Interviewer: What surface does this minibinder cover on its target, a T9SS type A sorting domain-containing protein from an unclassified Flavobacterium?

The target sequence is KVCSLTVPGLAKEQTITKNIVDFKAVAYPNPFAENFKLDVNTSSEEVIKVSVYDMIGKQVEQRQINVSDVASFEVGSGYPSGVYNVIVTQGENTQTLRVIKR

The starting binder is SMLVANFEFMMRSVVEDENADFEELFWIYEEFMKKARSEREKRRIYRIFKRFYPLFEEAVRRRQQ

Predicted starting complex, target first:
């Protein structure tokens, strides 16, 4: 939270300085009824690890996918209704997403 | 409690997410309240929610202007 105070004119205060790689993941649709997909924008070719956790921290999914295979990635079928954390990791880059199963 | 800790983690995540909106915020809150097993868990979830709500309001305001 405090890191969000880095604003114009202060050209420093990077939260991640080494190996700066454009890396952004989005899960859709959200909420989802059957399954959700990922859109990953990255300049790295390293494998993408996807882990999904339920509301009490139980891992319900774990996948490794190549960047070229992201377009065909889908999960969430059979998940009970609720909120899930989706942790998308590529090398040292990590992003946590939330998805809601209807 | 793991439920309460995960709720706080998700509230922090929502505040930092440029794509999150109030519908998502309230859906997450409601799902965690449904999952809570005790009045103590519900009170803790509520207290966390009240703490993060104004932070989320400010985050949304900053994104739009």

Designer: It covers a face of strands and the adjoining loops. Binder helix 1 runs past the target's Met55, Asn85, Thr96 and Arg98, while helix 2 lies over Val83 and Ile100 and also meets Met55. Every structure and outcome here is a model's prediction, plausible but untested by experiment.

Interviewer: The first round tries Asp17Asn, in the binder loop between those helices.

Designer: It is predicted to bind far worse. Asp17 forms a salt bridge with target Arg98, and asparagine keeps the shape but drops the charge. The variant has no reliable pose, so the charge's importance is an inference.

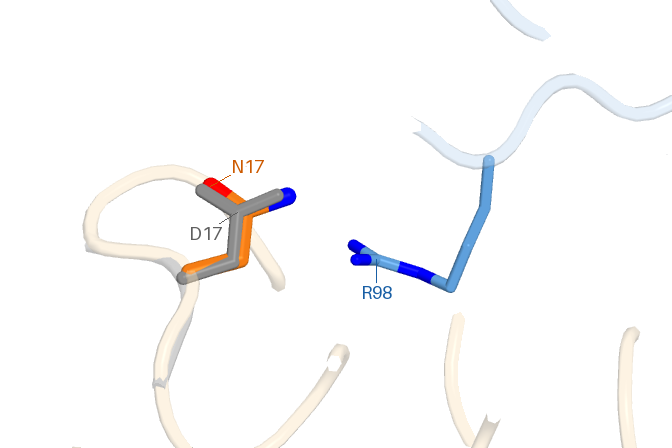
Asp17Asn overlaid on the earlier pose near target Arg98, with the old side chain gray, the new one orange and target residues blue. Each close-up shows one of several predicted models, with close polar atoms joined by dashes; the text follows the consensus of the predictions, so the two can differ.

Interviewer: And Asp17Gln?

Designer: Again, a far poorer predicted binder. Glutamine hydrogen-bonds to target Arg98, but a neutral partner apparently cannot replace the salt bridge.

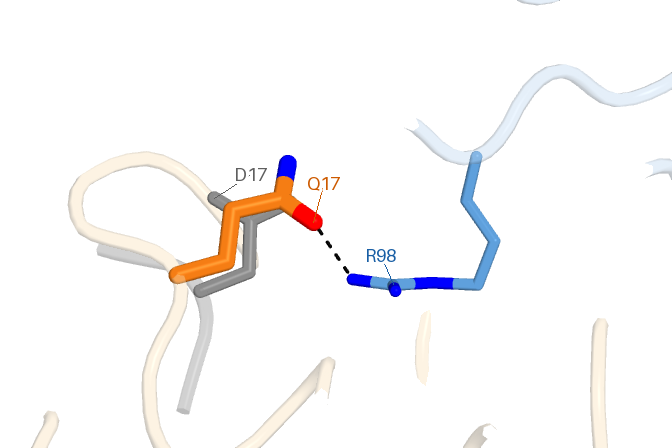
Asp17Gln beside target Arg98.

Interviewer: What about Asn6Tyr, in helix 1?

Designer: The modelled interaction gets much weaker. Asn6 rests against target Met55 and hydrogen-bonds to its backbone. A bulky ring probably cannot reproduce that close polar fit, though the model cannot place this variant with confidence.

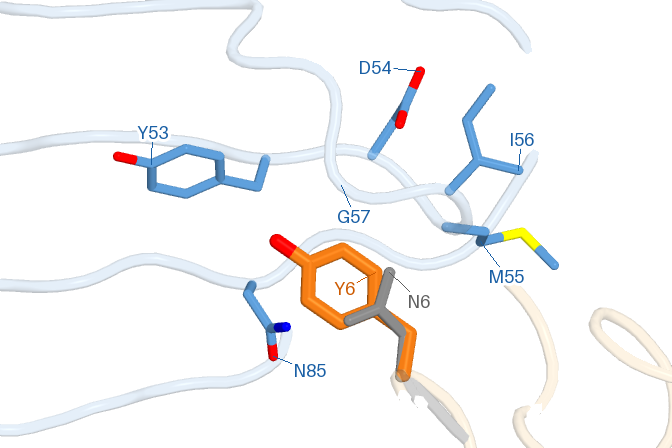
Asn6Tyr overlaid on the earlier pose near target Met55, Ile56 and Asn85.

Interviewer: One turn along, how does Phe9His fare?

Designer: Predicted binding is about unchanged. Phe9 packs against target Asn85 and Thr96, which the smaller histidine only grazes. Binder Met10 picks up contact with Arg98, perhaps compensating. The starting design remains the current lead.

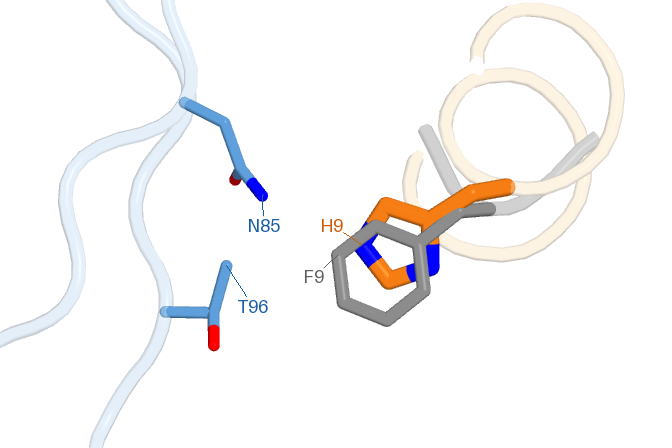
Phe9His beside target Asn85 and Thr96.

Interviewer: Next is Ser13Tyr+Glu31Ile, one mutation in each helix.

Designer: That pair is predicted to bind far worse. Ser13 hydrogen-bonds to target Arg98, and Glu31 lies against Met55, Gly82 and Val83. Tyrosine may crowd the arginine, or branched isoleucine may fit badly, but no dependable pose emerges and the two effects cannot be separated.

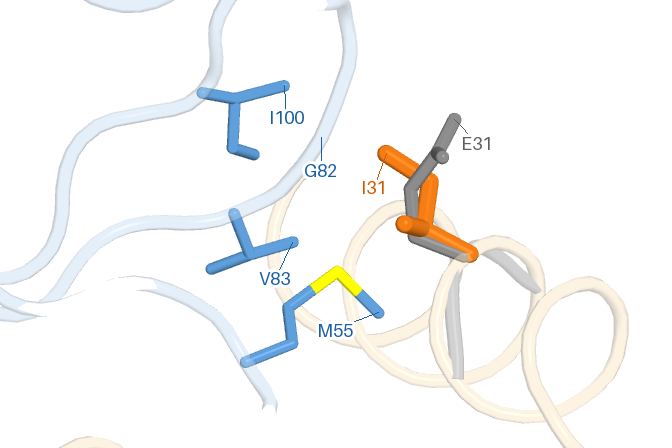
Glu31Ile overlaid on the earlier pose near target Met55, Gly82, Val83 and Ile100.

Interviewer: What happens with Trp27Tyr, in helix 2?

Designer: The modelled interaction gets stronger, and this becomes the current lead. Tryptophan sits against target Pro31 and Ile100. Tyrosine gives up Pro31, keeps Ile100 and hydrogen-bonds to the backbone of Lys101. Binder Glu24 also gains contact with Ile100, Met10 with Arg98 and Lys35 with Ile56, while Asp17 packs less against Arg98. The smaller ring may let the helix settle more snugly.

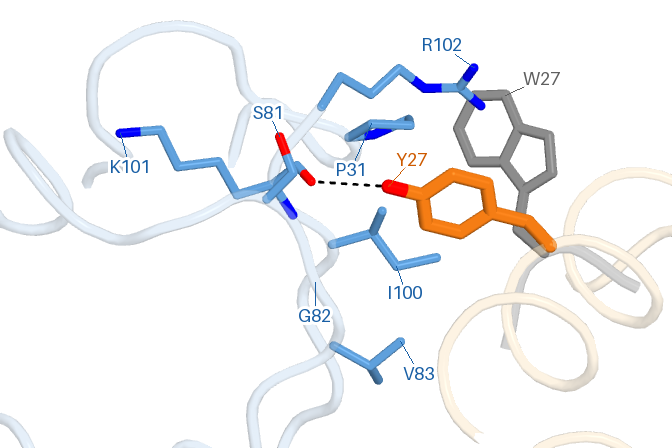
Trp27Tyr among target Pro31, Ile100, Lys101 and Arg102.

Interviewer: On that background, what does Phe32Leu+Lys35Arg do, further along helix 2?

Designer: It makes a much poorer predicted binder. Both positions still touch target Met55, but residue 32 loses Val83 and residue 35 loses Ile56. Binder Leu3 also comes away from Met55 and Ile56. The hydrophobic cover over that loop seems to loosen, through either mutation or both.

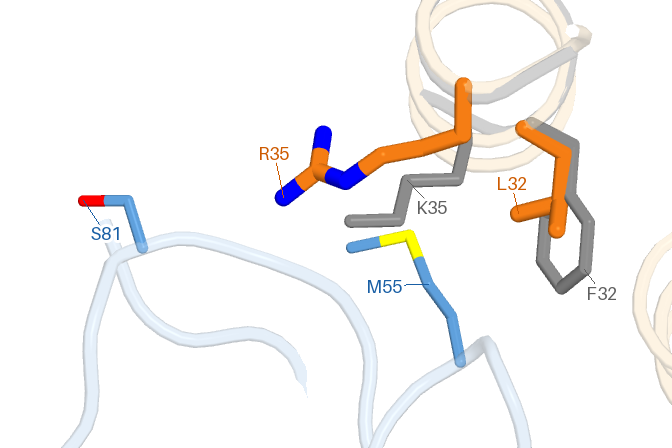
Phe32Leu+Lys35Arg near target Met55 and Ser81, with the old binder overlaid on the new pose.

Interviewer: And Phe9Trp+Phe32Val?

Designer: It is predicted to bind worse than the current lead. Trp9 keeps target Thr96 but loses Asn85. Val32 hardly reaches Met55 and misses Val83, and binder Leu3 and Lys35 both lose Ile56. Valine looks too short, although the tryptophan may share the blame.

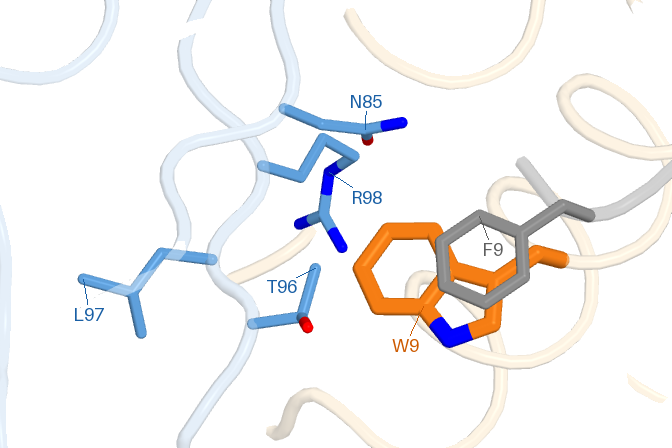
Phe9Trp near target Asn85, Thr96 and Arg98.

Interviewer: What about Phe32Tyr alone?

Designer: The modelled interaction weakens. The ring stays on target Met55 but loses Val83, and binder Lys35 loses Ile56. The only addition is a hydroxyl, which suggests that this greasy spot accommodates a polar group poorly.

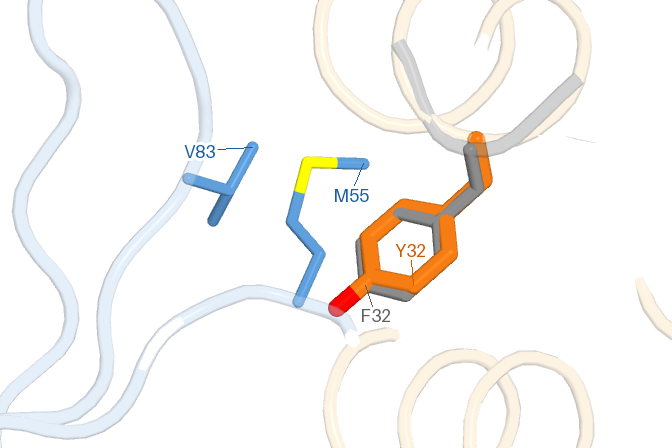
Phe32Tyr beside target Met55 and Val83.

Interviewer: Back in helix 1, the next round is Phe9Tyr+Met10Asn.

Designer: This is a better predicted binder and takes over as the current lead. Tyr9 keeps the packing against target Asn85 and Thr96. Asn10 trades methionine's contacts with Val83 and Arg98 for a hydrogen bond to Asn85, while binder Leu3 loses Ile56. Polar side chains plausibly suit this polar part of the strands, but neither mutation can take the credit alone.

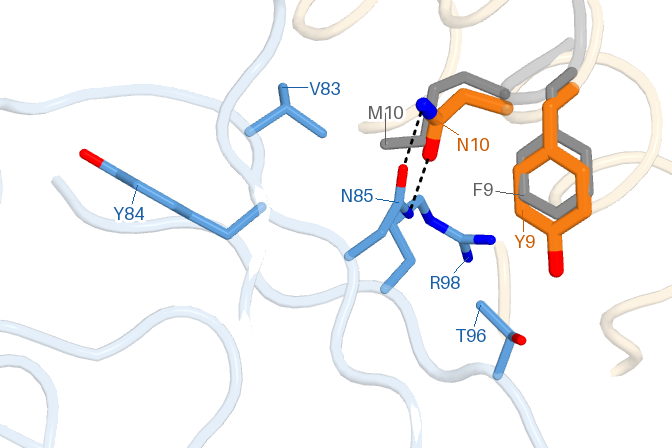
Phe9Tyr+Met10Asn near target Val83, Asn85, Thr96 and Arg98.

Interviewer: How does Leu3Tyr+Glu24Asp compare, with one mutation early in each helix?

Designer: Predicted binding is far worse. Tyr3 touches target Ile56 as well as Met55, but the shorter Asp24 holds no lasting contact, giving up glutamate's salt bridge to Arg98 and its packing on Ile100. Binder Met2 now meets Gly57, and Lys35 swaps Ile56 for a hydrogen bond to the Ser81 backbone. The binder may be shifting, and either mutation could be responsible.

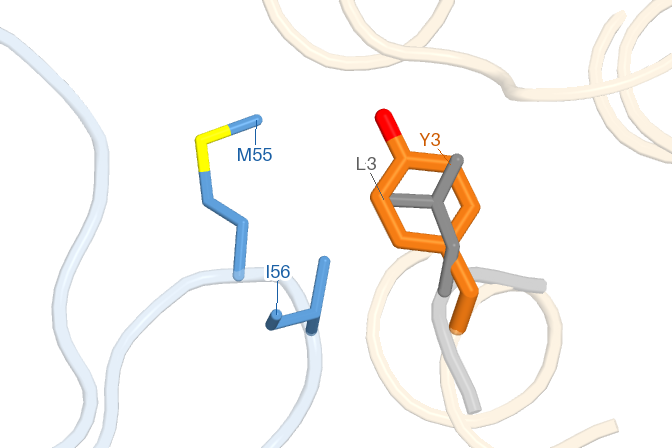
Leu3Tyr beside target Met55 and Ile56.

Interviewer: What of Ala20Val+Phe32His, in the loop and helix 2?

Designer: The modelled interaction becomes far weaker, with no trustworthy pose. Ala20 only brushes target Arg98, whereas Phe32 packs against Met55 and Val83. A polar histidine there would plausibly be costly, but valine could also disturb the binder's loop.

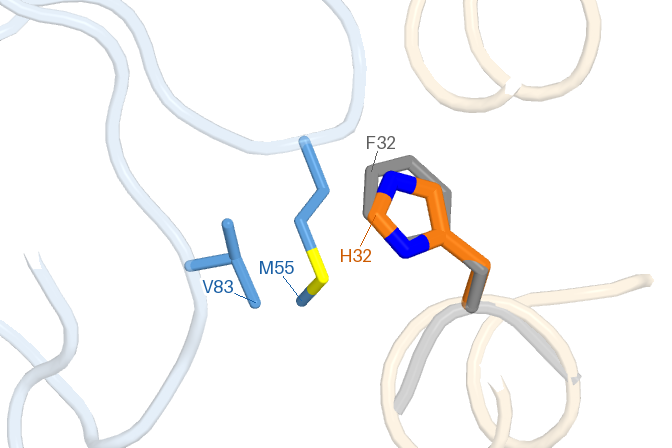
Phe32His overlaid on the earlier pose near target Met55 and Val83.

Interviewer: And Tyr9Ser+Ser13Gly, both in helix 1?

Designer: A far poorer predicted binder results. Ser9 has no steady hold on the target, where tyrosine covers Asn85 and Thr96, and Gly13 lacks the hydroxyl to hydrogen-bond with Arg98. Glycine also tends to destabilize helices, which may add to these losses.

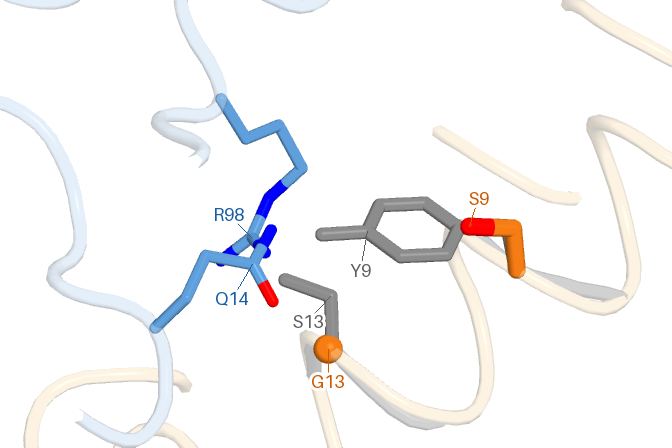
Tyr9Ser+Ser13Gly with target Gln14 and Arg98, the old binder overlaid on the new pose.

Interviewer: What comes of Glu24Asp+Tyr27Phe, in helix 2?

Designer: It is predicted to bind better and becomes the current lead. Phe27 keeps tyrosine's contacts with target Ile100 and Arg102 and adds Gly82 and Val83, a nonpolar patch that should suit a plain ring. Residue 24 stays on Ile100 but moves its salt bridge from Arg98 to Arg102. Binder Glu23 also gains Arg102, Asn10 gains Arg98, and Met2 gains Ile56 as Lys35 loses it. Asp24 has no steady partner in the Leu3Tyr round, so its value seems to depend on the surrounding residues.

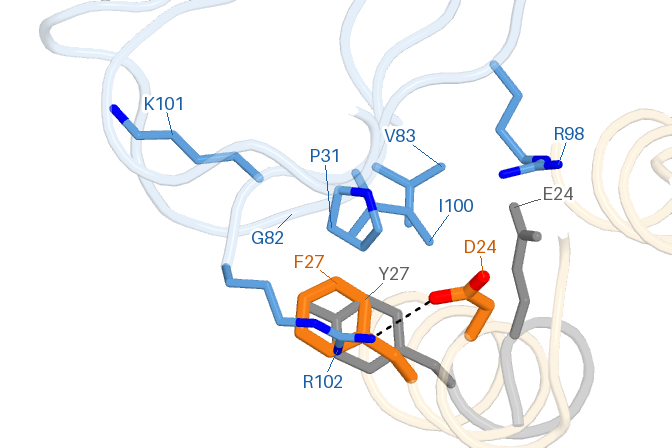
Glu24Asp+Tyr27Phe among target Gly82, Val83, Arg98, Ile100 and Arg102.

Interviewer: From there, what does Val14Phe do in helix 1?

Designer: It greatly weakens the modelled interaction. Phenylalanine packs against target Arg98 just as valine does, but binder Tyr9 and Asn10 both lose Asn85, and Asn10 also loses Arg98. The larger side chain probably levers the helix away from the strands.

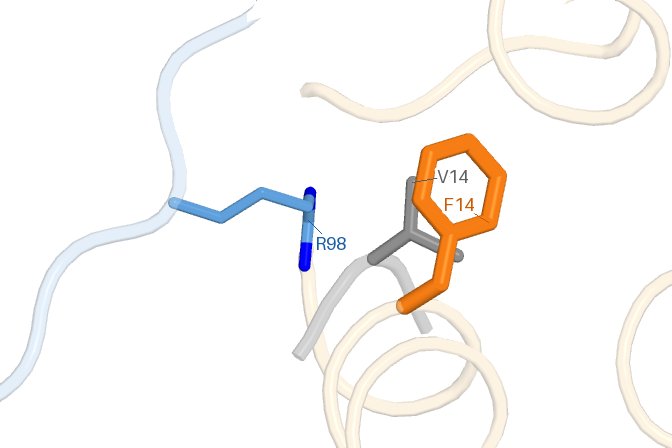
Val14Phe beside target Arg98.

Interviewer: And Ser13Glu+Asp17Trp?

Designer: That combination is predicted to bind much worse. It replaces both the serine that hydrogen-bonds to target Arg98 and the aspartate that pairs with its charge. An acid at position 13 apparently does not rescue the loss, though the pose is too uncertain to show why.

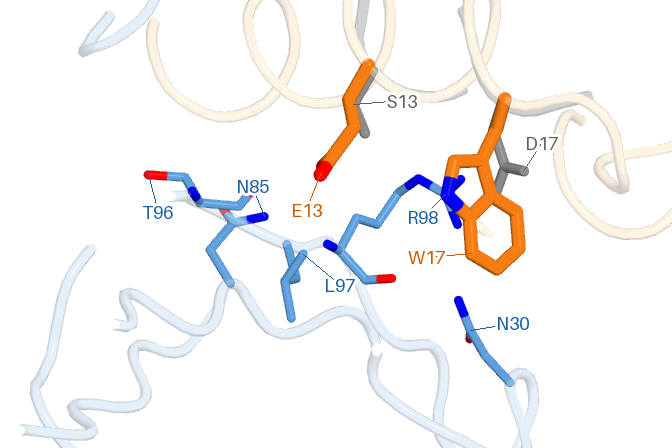
Ser13Glu+Asp17Trp overlaid on the earlier pose near target Asn85, Thr96 and Arg98.

Interviewer: Which design comes out best overall?

Designer: The one carrying Phe9Tyr+Met10Asn+Glu24Asp+Trp27Phe, with position 27 changing by way of tyrosine. It is a far better predicted binder than the start, and its interface is modelled with confidence.

Its sequence is SMLVANFEYNMRSVVEDENADFEDLFFIYEEFMKKARSEREKRRIYRIFKRFYPLFEEAVRRRQQ

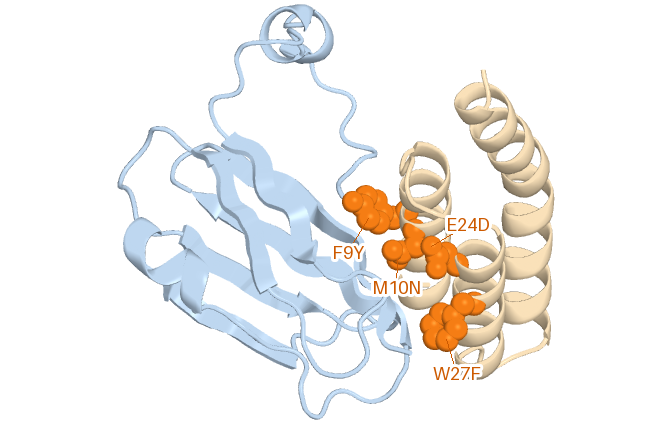
The whole final complex, with the target pale blue, the binder pale orange and side chains that differ from the start as orange spheres.

Interviewer: So what does this target want from a binder?

Designer: Around target Arg98, the predictions favor a negative charge at binder position 17, a small hydrogen-bonding serine at 13 and a compact valine at 14. Over target Asn85 and Thr96, they favor a ring at 9, with tyrosine there and asparagine at 10 doing best as a pair.

At target Met55, they favor Asn6 bonding to the backbone and Phe32 bridging to Val83, with binder Leu3, Glu31 and Lys35 packed around the methionine. Across target Gly82, Val83 and Ile100, they favor a single aromatic ring at binder position 27, next to Ile28. The best model combines Phe27 with acids at 23 and 24 facing target Arg102.

The changes to avoid, by these predictions, are neutralizing position 17, adding bulk at 6 or 14, and making 32 more polar. Shrinking 32 or replacing Ser13 also looks unfavorable, though that evidence comes only from paired mutations.